Reshaping a minibinder for a Methanosarcina methyltransferase

The surface this binder covers runs from a helix with exposed hydrophobic and acidic side chains, across a proline-containing loop, to strands where greasy residues lie beside a glutamate. It belongs to the probable cobalt-precorrin-6B C(15)-methyltransferase (decarboxylating) of Methanosarcina mazei.

Target sequence: MSEIVSVSGGPTKPEIIAVSLSKLGLKDGDRFADVGCGTGSVSIEAARIARNLTIYAIDARKEALLATETNFKNFGIENARILAGEASDILGSEKTIDSIDCAFVGGTKNIGSILAKLVEKKARSIVVNAVRIETVVRTIEAMKSLDIFDEVIHVAVSRSFPIAGETMFKPENPVYIVVGKKQS

Starting binder, 64 residues: NRTEKLYQYLQLKELQFESKQFFFNLMKKSSDKEEVRKIYKLSKKVDKKFRQILRDFQRKHLDN

Backbone model:
């Protein structure tokens, strides 16, 4: 069995996870939402950084939920709930989710509604990964309207690749990391 | 307005990435070490120009 069971498009790259988690500022005991969780790789790495997380892994795709379930079992992620559905609906209707401390958002359909619900849940830190320009602009505008916009980081990774005996660099698809913070 | 300028800035960044992909794919098609090196040097010149354009655009339209 592979170490990470993947879905179409594969898991979030390690460099993108590292920057995203660095900006989240997870603390032990946080209630952490992984929105558009895909393979669950972000949640797995979050659990390595902060102890005793309560994890809510949310995705609407059946294959993503199955991959996340398998990967959480393989990596010993125990205090997690895997929730099927659209994230703003789940956050609004699930009674046992009283608060969210930090959230990672990899699935950006309905980003405005998702951000509004996370703010209602008192999230202190929200990180959105976006690749499409329209999503980046919409996310920044939504965060500003909610008075949480902090910064946007453009992460462009180039990975070594041999061509004709030379070490060249394969450009990977860049990611915009849009950071929201609760104002004090 | 500022939102339109941000969108234009991001379009320029997308073109910069596409340029990097173009040169990478062009190098991948070659088996000649000297040709690969020449393509690489050209790609770096083009990328430097993109960085200059992006910096100037940001200073003019997005800062302050």
């Amino acid at each position: 069995m592979s170490e990470i069971v993947s879905v179409s498009g594969g898991p979030t790259k390690p460099e993108i996870i590292a920057v995203s988690l660095s900006k989240l500022g997870l603390k032990d005991g946080d209630r952490f939402a992984d929105v558009g969780c895909g393979t669950g790789s972000v949640s797995i790495e979050a659990a390595r950084i902060a102890r005793n997380l309560t994890i809510y892994a949310i995705d609407a795709r059946k294959e993503a939920l199955l991959a996340t379930e398998t990967n959480f079992k393989n990596f010993g992620i125990e205090n997690a709930r895997i929730l099927a559905g659209e994230a703003s609906d789940i956050l609004g209707s699930e009674k046992t989710i009283d608060s969210i401390d930090c959230a990672f958002v990899g699935g950006t359909k309905n980003i405005g509604s998702i951000l509004a619900k996370l703010v209602e849940k008192k999230a202190r830190s929200i990180v959105v990964n976006a690749v499409r320009i329209e999503t980046v602009v919409r996310t920044i505008e939504a965060m500003k309207s909610l008075d949480i916009f902090d910064e946007v980081i453009h992460v462009a990774v180039s990975r070594s690749f041999p061509i004709a005996g030379e070490t060249m660099f394969k450009p990977e698809n860049p990611v915009y990391i849009v950071v929201g913070k609760k104002q004090s | 307005n500022r939102t339109e300028k941000l969108y234009q800035y991001l379009q320029l960044k997308e073109l910069q990435f596409e340029s990097k992909q173009f040169f990478f794919n062009l190098m991948k098609k070659s088996s000649d070490k000297e040709e690969v090196r020449k393509i690489y040097k050209l790609s770096k010149k083009v990328d430097k120009k993109f960085r200059q354009i992006l910096r100037d655009f940001q200073r003019k339209h997005l800062d302050n």

All structures and binding effects here are computed, and none is measured. Residues numbered above 100 are the target's, and the rest are the binder's.

The binder's first helix reaches from target I133, E134 and E141, past H154 and the stretch from P171 to P174, to F161 and I163. Its second helix meets I163, E166 and M168. Each round makes one or more swaps in the best design so far, called the reference.

Round 1. The K33W variant is predicted to bind far less tightly than the reference, here the starting design. K33, on the second helix, lies against target E166 and forms a salt bridge with it. Tryptophan removes the charge and adds a bulky ring, but the variant has no reliable modelled pose, so the cause is uncertain. The swap is dropped.

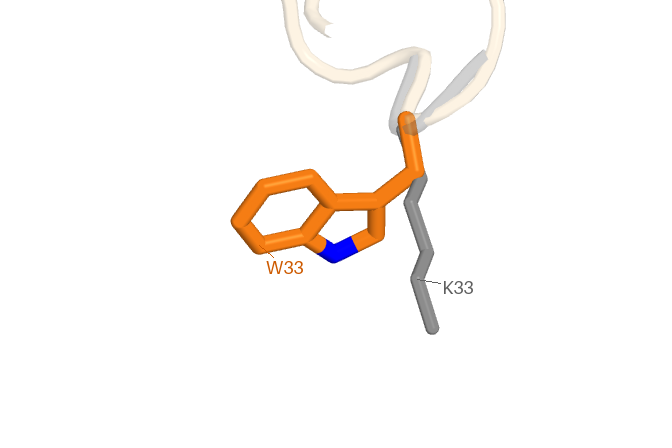
K33W, with the old binder laid onto the new pose, the old side chain gray and the new one orange; target residues, blue in these close-ups, are too distant to appear. Dashes in these pictures mark polar contacts in a single prediction; the discussion ignores those that don't recur across predictions.

Round 2. With V46T, the binder is a comparable predicted hit to the reference. Neither valine nor its similarly shaped polar counterpart keeps in touch with the target from this second-helix position. Elsewhere, K33 trades E166 for A164 and R37 stops packing against E166, with no apparent net effect. V46 stays.

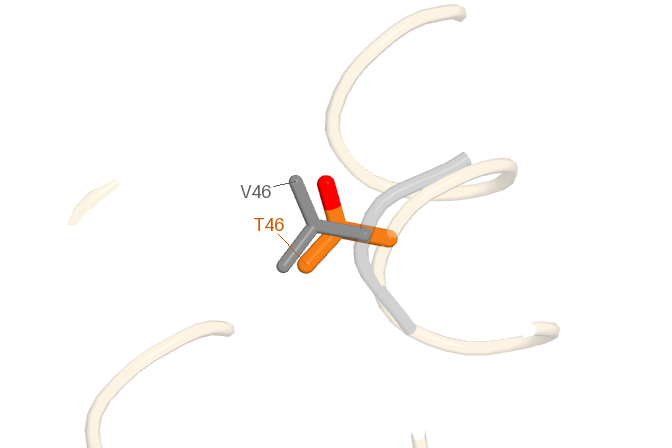
V46T, with no target residue near enough to draw.

Round 3. Set against the reference, K20Q+L26Q has superior computed binding. On the first helix, Q20 rests against target P171 as the lysine did, while position 26 has no lasting contact before or after. Y7 picks up V137 and Q11 picks up I133, though R37 loses its packing with E166. The helix may sit a little better, but neither swap can be credited alone. Both enter the new reference.

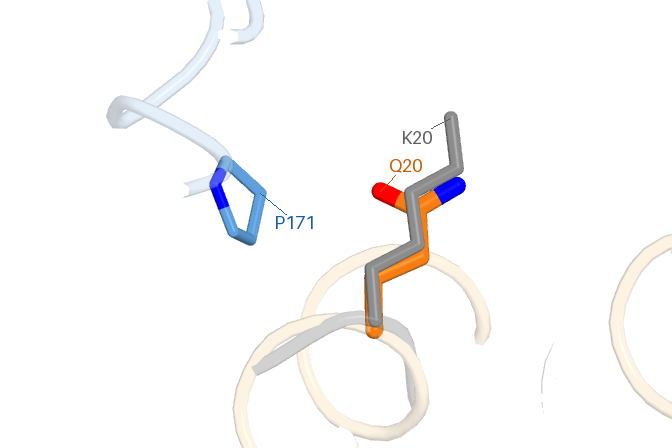
K20Q beside target P171.

Round 4. Carrying F24W, the binder is expected to bind worse than the reference. F24, on the first helix, nestles among target F161, I163, F169, K170 and P171. Tryptophan keeps these partners and adds M168, and E14 gains a hydrogen bond to Y176. However, M27 loses I163 and K28 loses F161, suggesting that the larger ring pushes its neighbors off the surface. F24 stays.

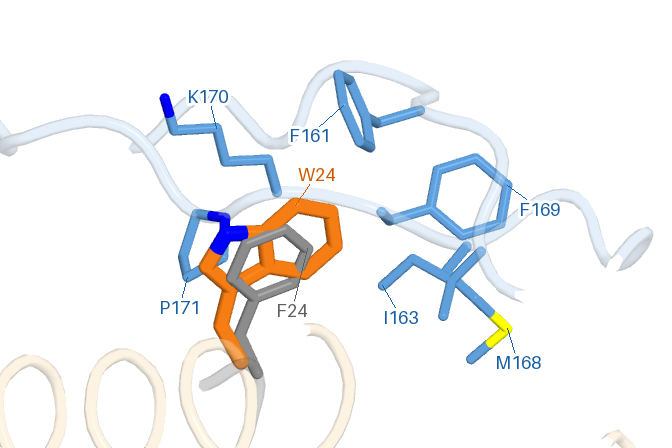
F24W among target F161, I163, M168, F169, K170 and P171.

Round 5. E14Q+F17H seems, in the prediction, to bind less strongly than the reference. In the middle of the first helix, Q14 gives up the glutamate's contact with target I133. F17 lies along P171 through P174, whereas histidine packs only against the prolines and hydrogen bonds to N173. Q20 also leaves P171, while K33 gains A164 and G165. Either swap could be responsible, and neither is kept.

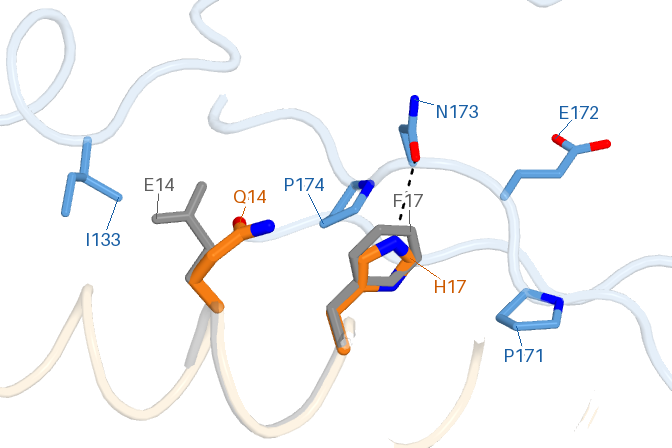
E14Q+F17H with target I133 and P171 through P174.

Round 6. Given F17S, predicted binding drops sharply. Of the stretch that phenylalanine covers, serine reaches only target P174. Y7 loses its hydrogen bond to E134, and Q11 and Q20 lose their packing. New hydrogen bonds from K13 to H154 and Q21 to N173 do not compensate, probably because this loop needs a broad ring lying across it. F17 stays.

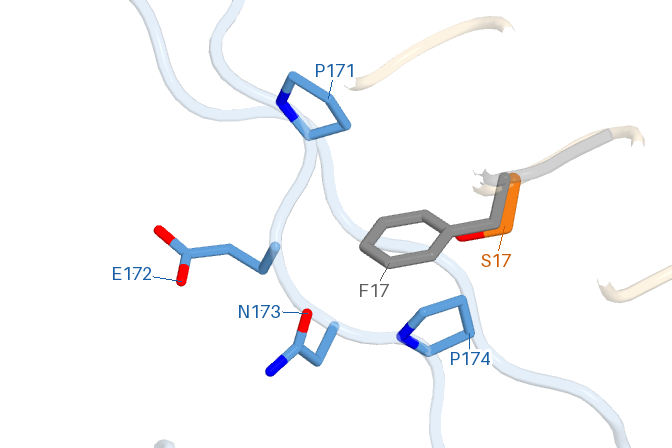
F17S against target P171, E172, N173 and P174.

Round 7. The R37N variant is modelled to bind about as tightly as the reference. R37, on the second helix, forms a salt bridge with target E166, while the shorter, neutral asparagine only grazes E166 and M168. The bridge therefore seems to contribute little, as is common for charge pairs that compete with water. The reference is unchanged.

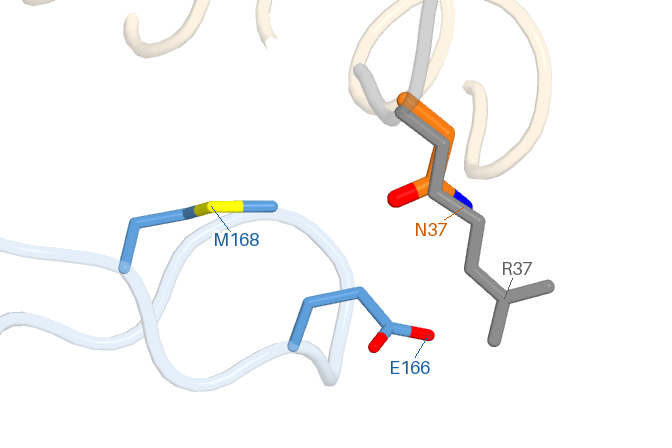
R37N near target E166 and M168.

Round 8. With K13W, the binder is a stronger predicted hit than the reference. Both side chains lean on target H154 from the first helix, so the contacts alone do not explain the gain. An uncharged, largely hydrophobic group may suit the histidine ring better than lysine does. W13 is carried forward.

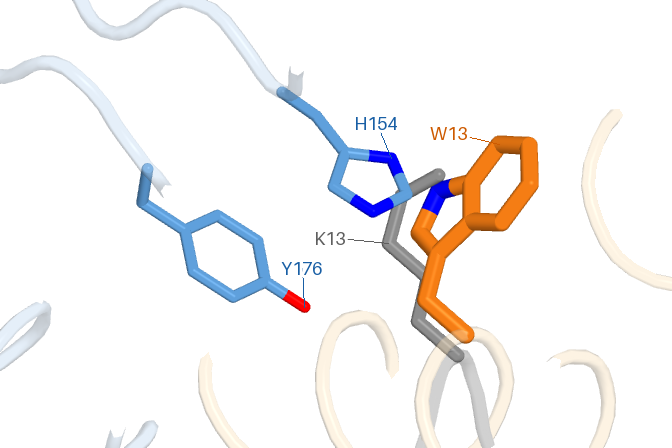
K13W beside target H154 and Y176.

Round 9. Compared with the reference, L6W is indistinguishable in computed binding. L6, early in the first helix, just brushes target V137 and I140, and tryptophan settles against I140 and V152. T3 and E14 gain packing too. But Y7 loses its hydrogen bond to E134, Q11 leaves I133, and R2 approaches the similarly charged K144. Gains and losses may cancel, and L6 stays.

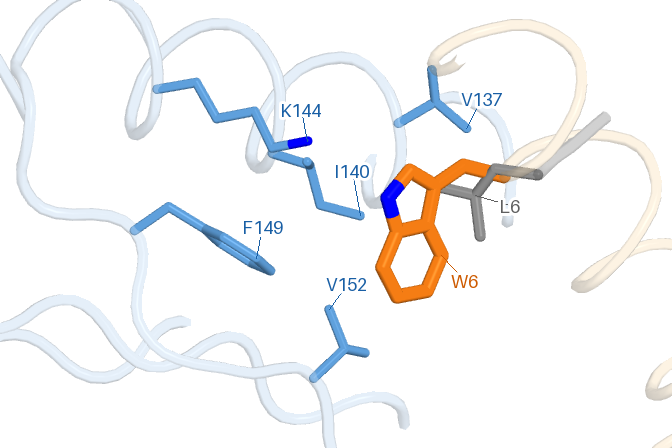
L6W with target V137, I140, K144, F149 and V152.

Round 10. Carrying W13Q, the binder is predicted to bind like the reference. Glutamine keeps the packing against target H154 and adds hydrogen bonds to H154 and Y176, while T3 gains packing with E141. These polar contacts may make up for the lost ring, so position 13 does not appear to need an aromatic. The reference keeps W13.

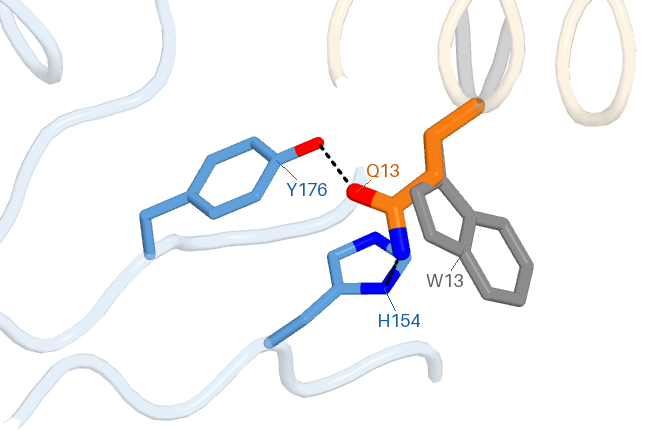
W13Q beside target H154 and Y176.

Round 11. Y7I+W13Q appears, by computation, to bind about as strongly as the reference. Y7 covers I133, E134 and V137 on the target helix and hydrogen bonds to E134, whereas isoleucine only skims I133 and V137. Q13 packs against and hydrogen bonds to H154 and Y176. Since W13Q alone is neutral, the tyrosine looks replaceable, at least alongside Q13. Neither swap is kept.

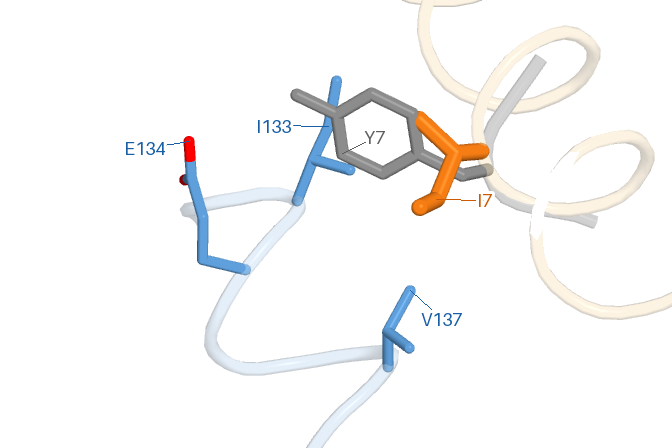
Y7I facing target I133, E134 and V137.

Round 12. Given S30F, modelled binding falls steeply. S30 sits in the loop between the binder's helices, in glancing contact with target I163 and A164. The variant cannot be placed on the target with confidence. A large ring might crowd that edge or disturb the turn, though no contacts are available to confirm either idea. S30 stays.

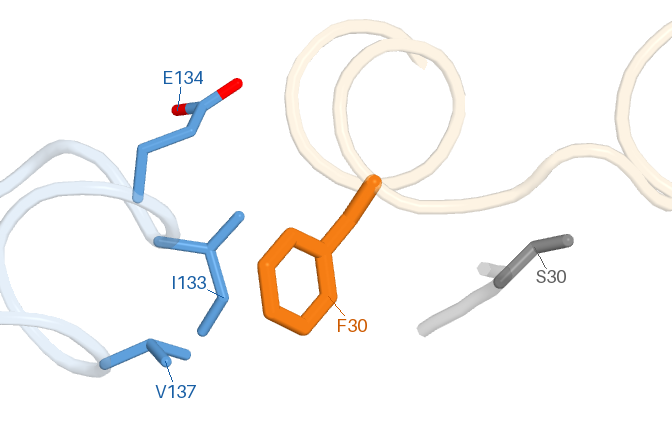
S30F, with the old binder laid onto the new pose and target I133, E134 and V137 drawn.

Round 13. The W13L variant is predicted to bind more tightly than the reference. Leucine meets target H154 just as tryptophan does, so no new partner accounts for the result. Taken with lysine and glutamine, it suggests that a compact nonpolar side chain fits this spot particularly well. L13 joins the reference.

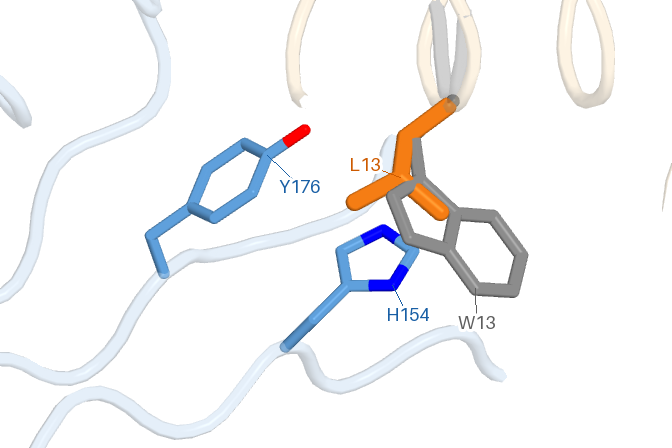
W13L beside target H154 and Y176.

Round 14. With E14I, the binder is a weaker computed hit than the reference. E14 lies against target I133 and now also accepts a hydrogen bond from Y176. Isoleucine keeps the packing but cannot make that bond, and Q11 loses I133. These losses plausibly outweigh new packing of L13 with Y176 and R37 with E166. E14 stays.

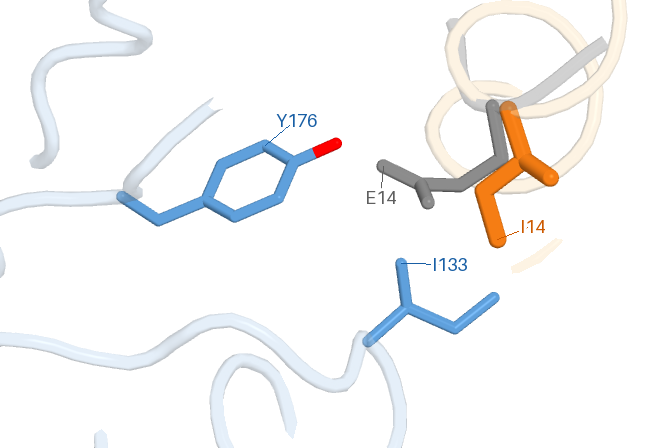
E14I with target I133 and Y176.

Round 15. Set against the reference, T3R+L13F has inferior predicted binding. Near the binder's N terminus, arginine replaces threonine's hydrogen bond to target E141 with a salt bridge and lies along V137 and E141. F13 touches H154 as leucine does. The contacts do not explain the decline. A ring at 13 may again fit less well than leucine, but the swaps are not tested separately. Both are dropped.

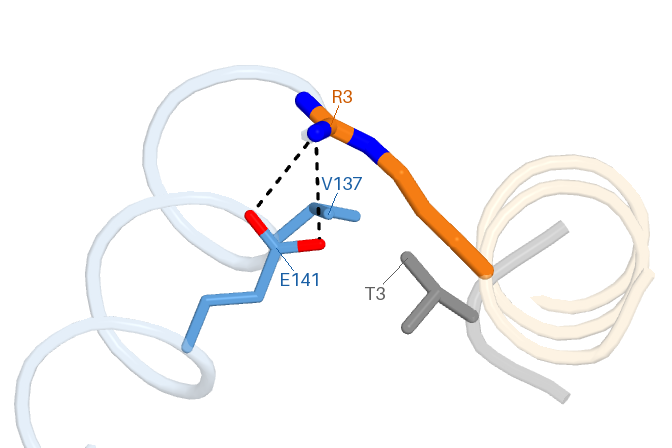
T3R near target V137 and E141.

Round 16. Carrying K33N, the binder is expected to bind far worse than the reference. By now K33 rests against target E166 without a salt bridge, and asparagine yields no trustworthy pose to compare. Since asparagine is fairly small, bulk alone cannot explain both this result and that of K33W. The swap is discarded.

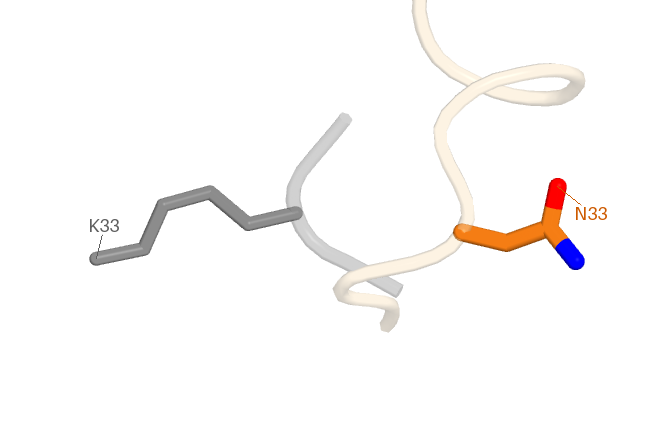
K33N, with the old binder laid onto the new pose and no target residue within drawing range.

Round 17. K33S seems, in the model, to bind slightly more strongly than the reference. Serine keeps the contact with target E166 and adds a hydrogen bond to it. V36 and R37 also settle against E166, and L13 reaches Y176. Positive charge is evidently not required here, and the short hydroxyl may offer a geometry that asparagine and tryptophan cannot. S33 is carried forward.

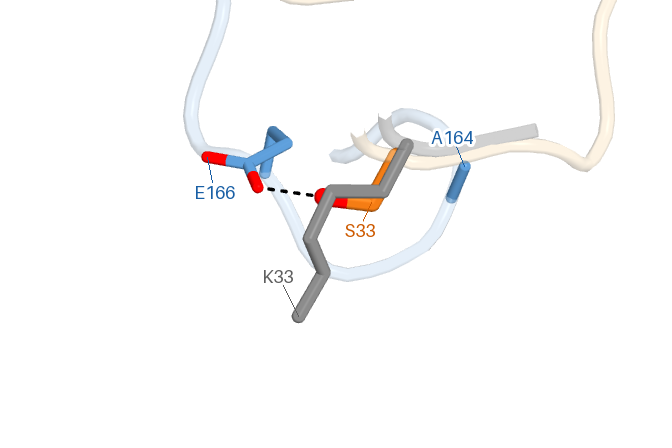
K33S beside target A164 and E166.

Round 18. Given F17Y, predicted binding stays level. Tyrosine covers target P171 through P174 as phenylalanine does and adds a hydrogen bond to the backbone of N173. The shared ring probably does the work, with the new bond perhaps only repaying the cost of taking a hydroxyl out of water. F17 stays.

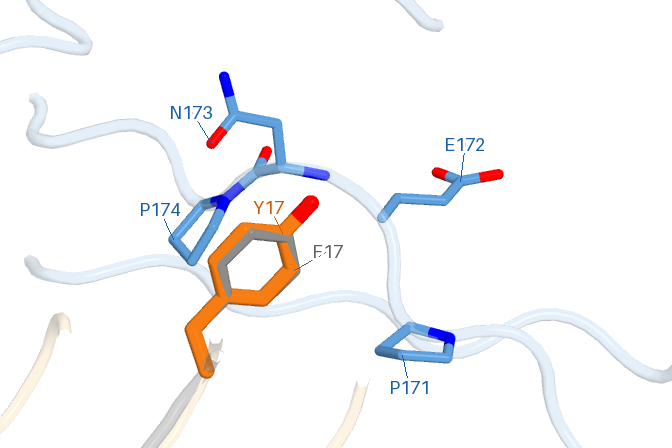
F17Y against target P171, E172, N173 and P174.

Round 19. The F24V+S30Y variant is computed to bind far less tightly than the reference. Valine removes the ring that sits among target F161, I163 and F169, while tyrosine adds bulk to the binder's loop near I163 and A164. No dependable pose emerges. The S30F result suggests that the loop swap could be enough, leaving valine's share unknown. Neither is kept.

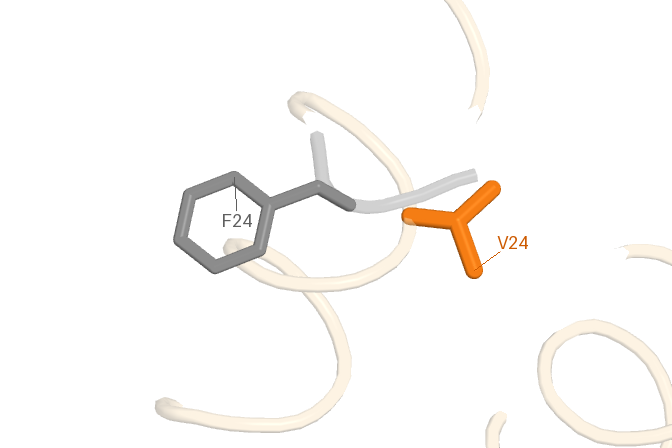
F24V, with the old binder laid onto the new pose and no target residue close enough to show.

The best design is the reference from round 17, which carries K13L+K20Q+L26Q+K33S. It is predicted to bind far better than the starting design, and its interface is modelled with confidence.

Final sequence: NRTEKLYQYLQLLELQFESQQFFFNQMKKSSDSEEVRKIYKLSKKVDKKFRQILRDFQRKHLDN

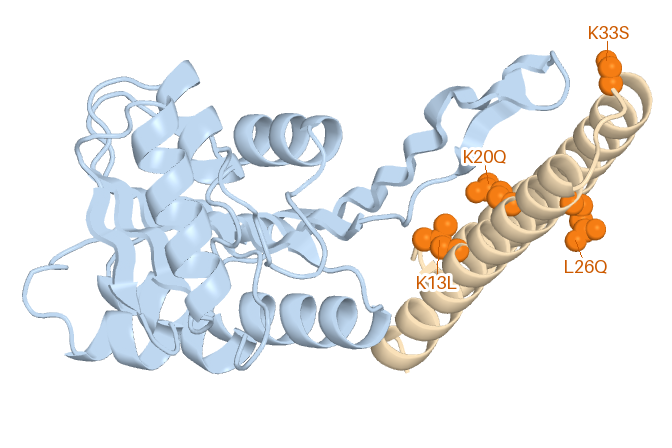
The final complex, with the target pale blue, the binder pale orange and the side chains that differ from the start as orange spheres.

What this target wants from a binder, according to the predictions, is a long helix with well-sized side chains. They favor phenylalanine or tyrosine at binder position 17, across target P171 through P174, and phenylalanine at 24, among F161, I163 and F169. Leucine is the preferred choice at 13, against H154 and Y176, and glutamate at 14, where it touches I133 and hydrogen bonds to Y176. On the second helix, serine at 33 has a slight edge over lysine as a partner for E166. Q20 and Q26 are favored as a pair. L10, M27, K28, V36 and Y40 also line the interface, though no round tests them.

The predictions argue against serine at 17, tryptophan at 24, isoleucine at 14, tryptophan or asparagine at 33, and an aromatic ring at loop position 30. Positions 6, 7, 37 and 46 tolerate the swaps tried. Extra contacts alone are a poor guide on this surface, where a larger ring or another hydrogen bond often leaves predicted binding no better.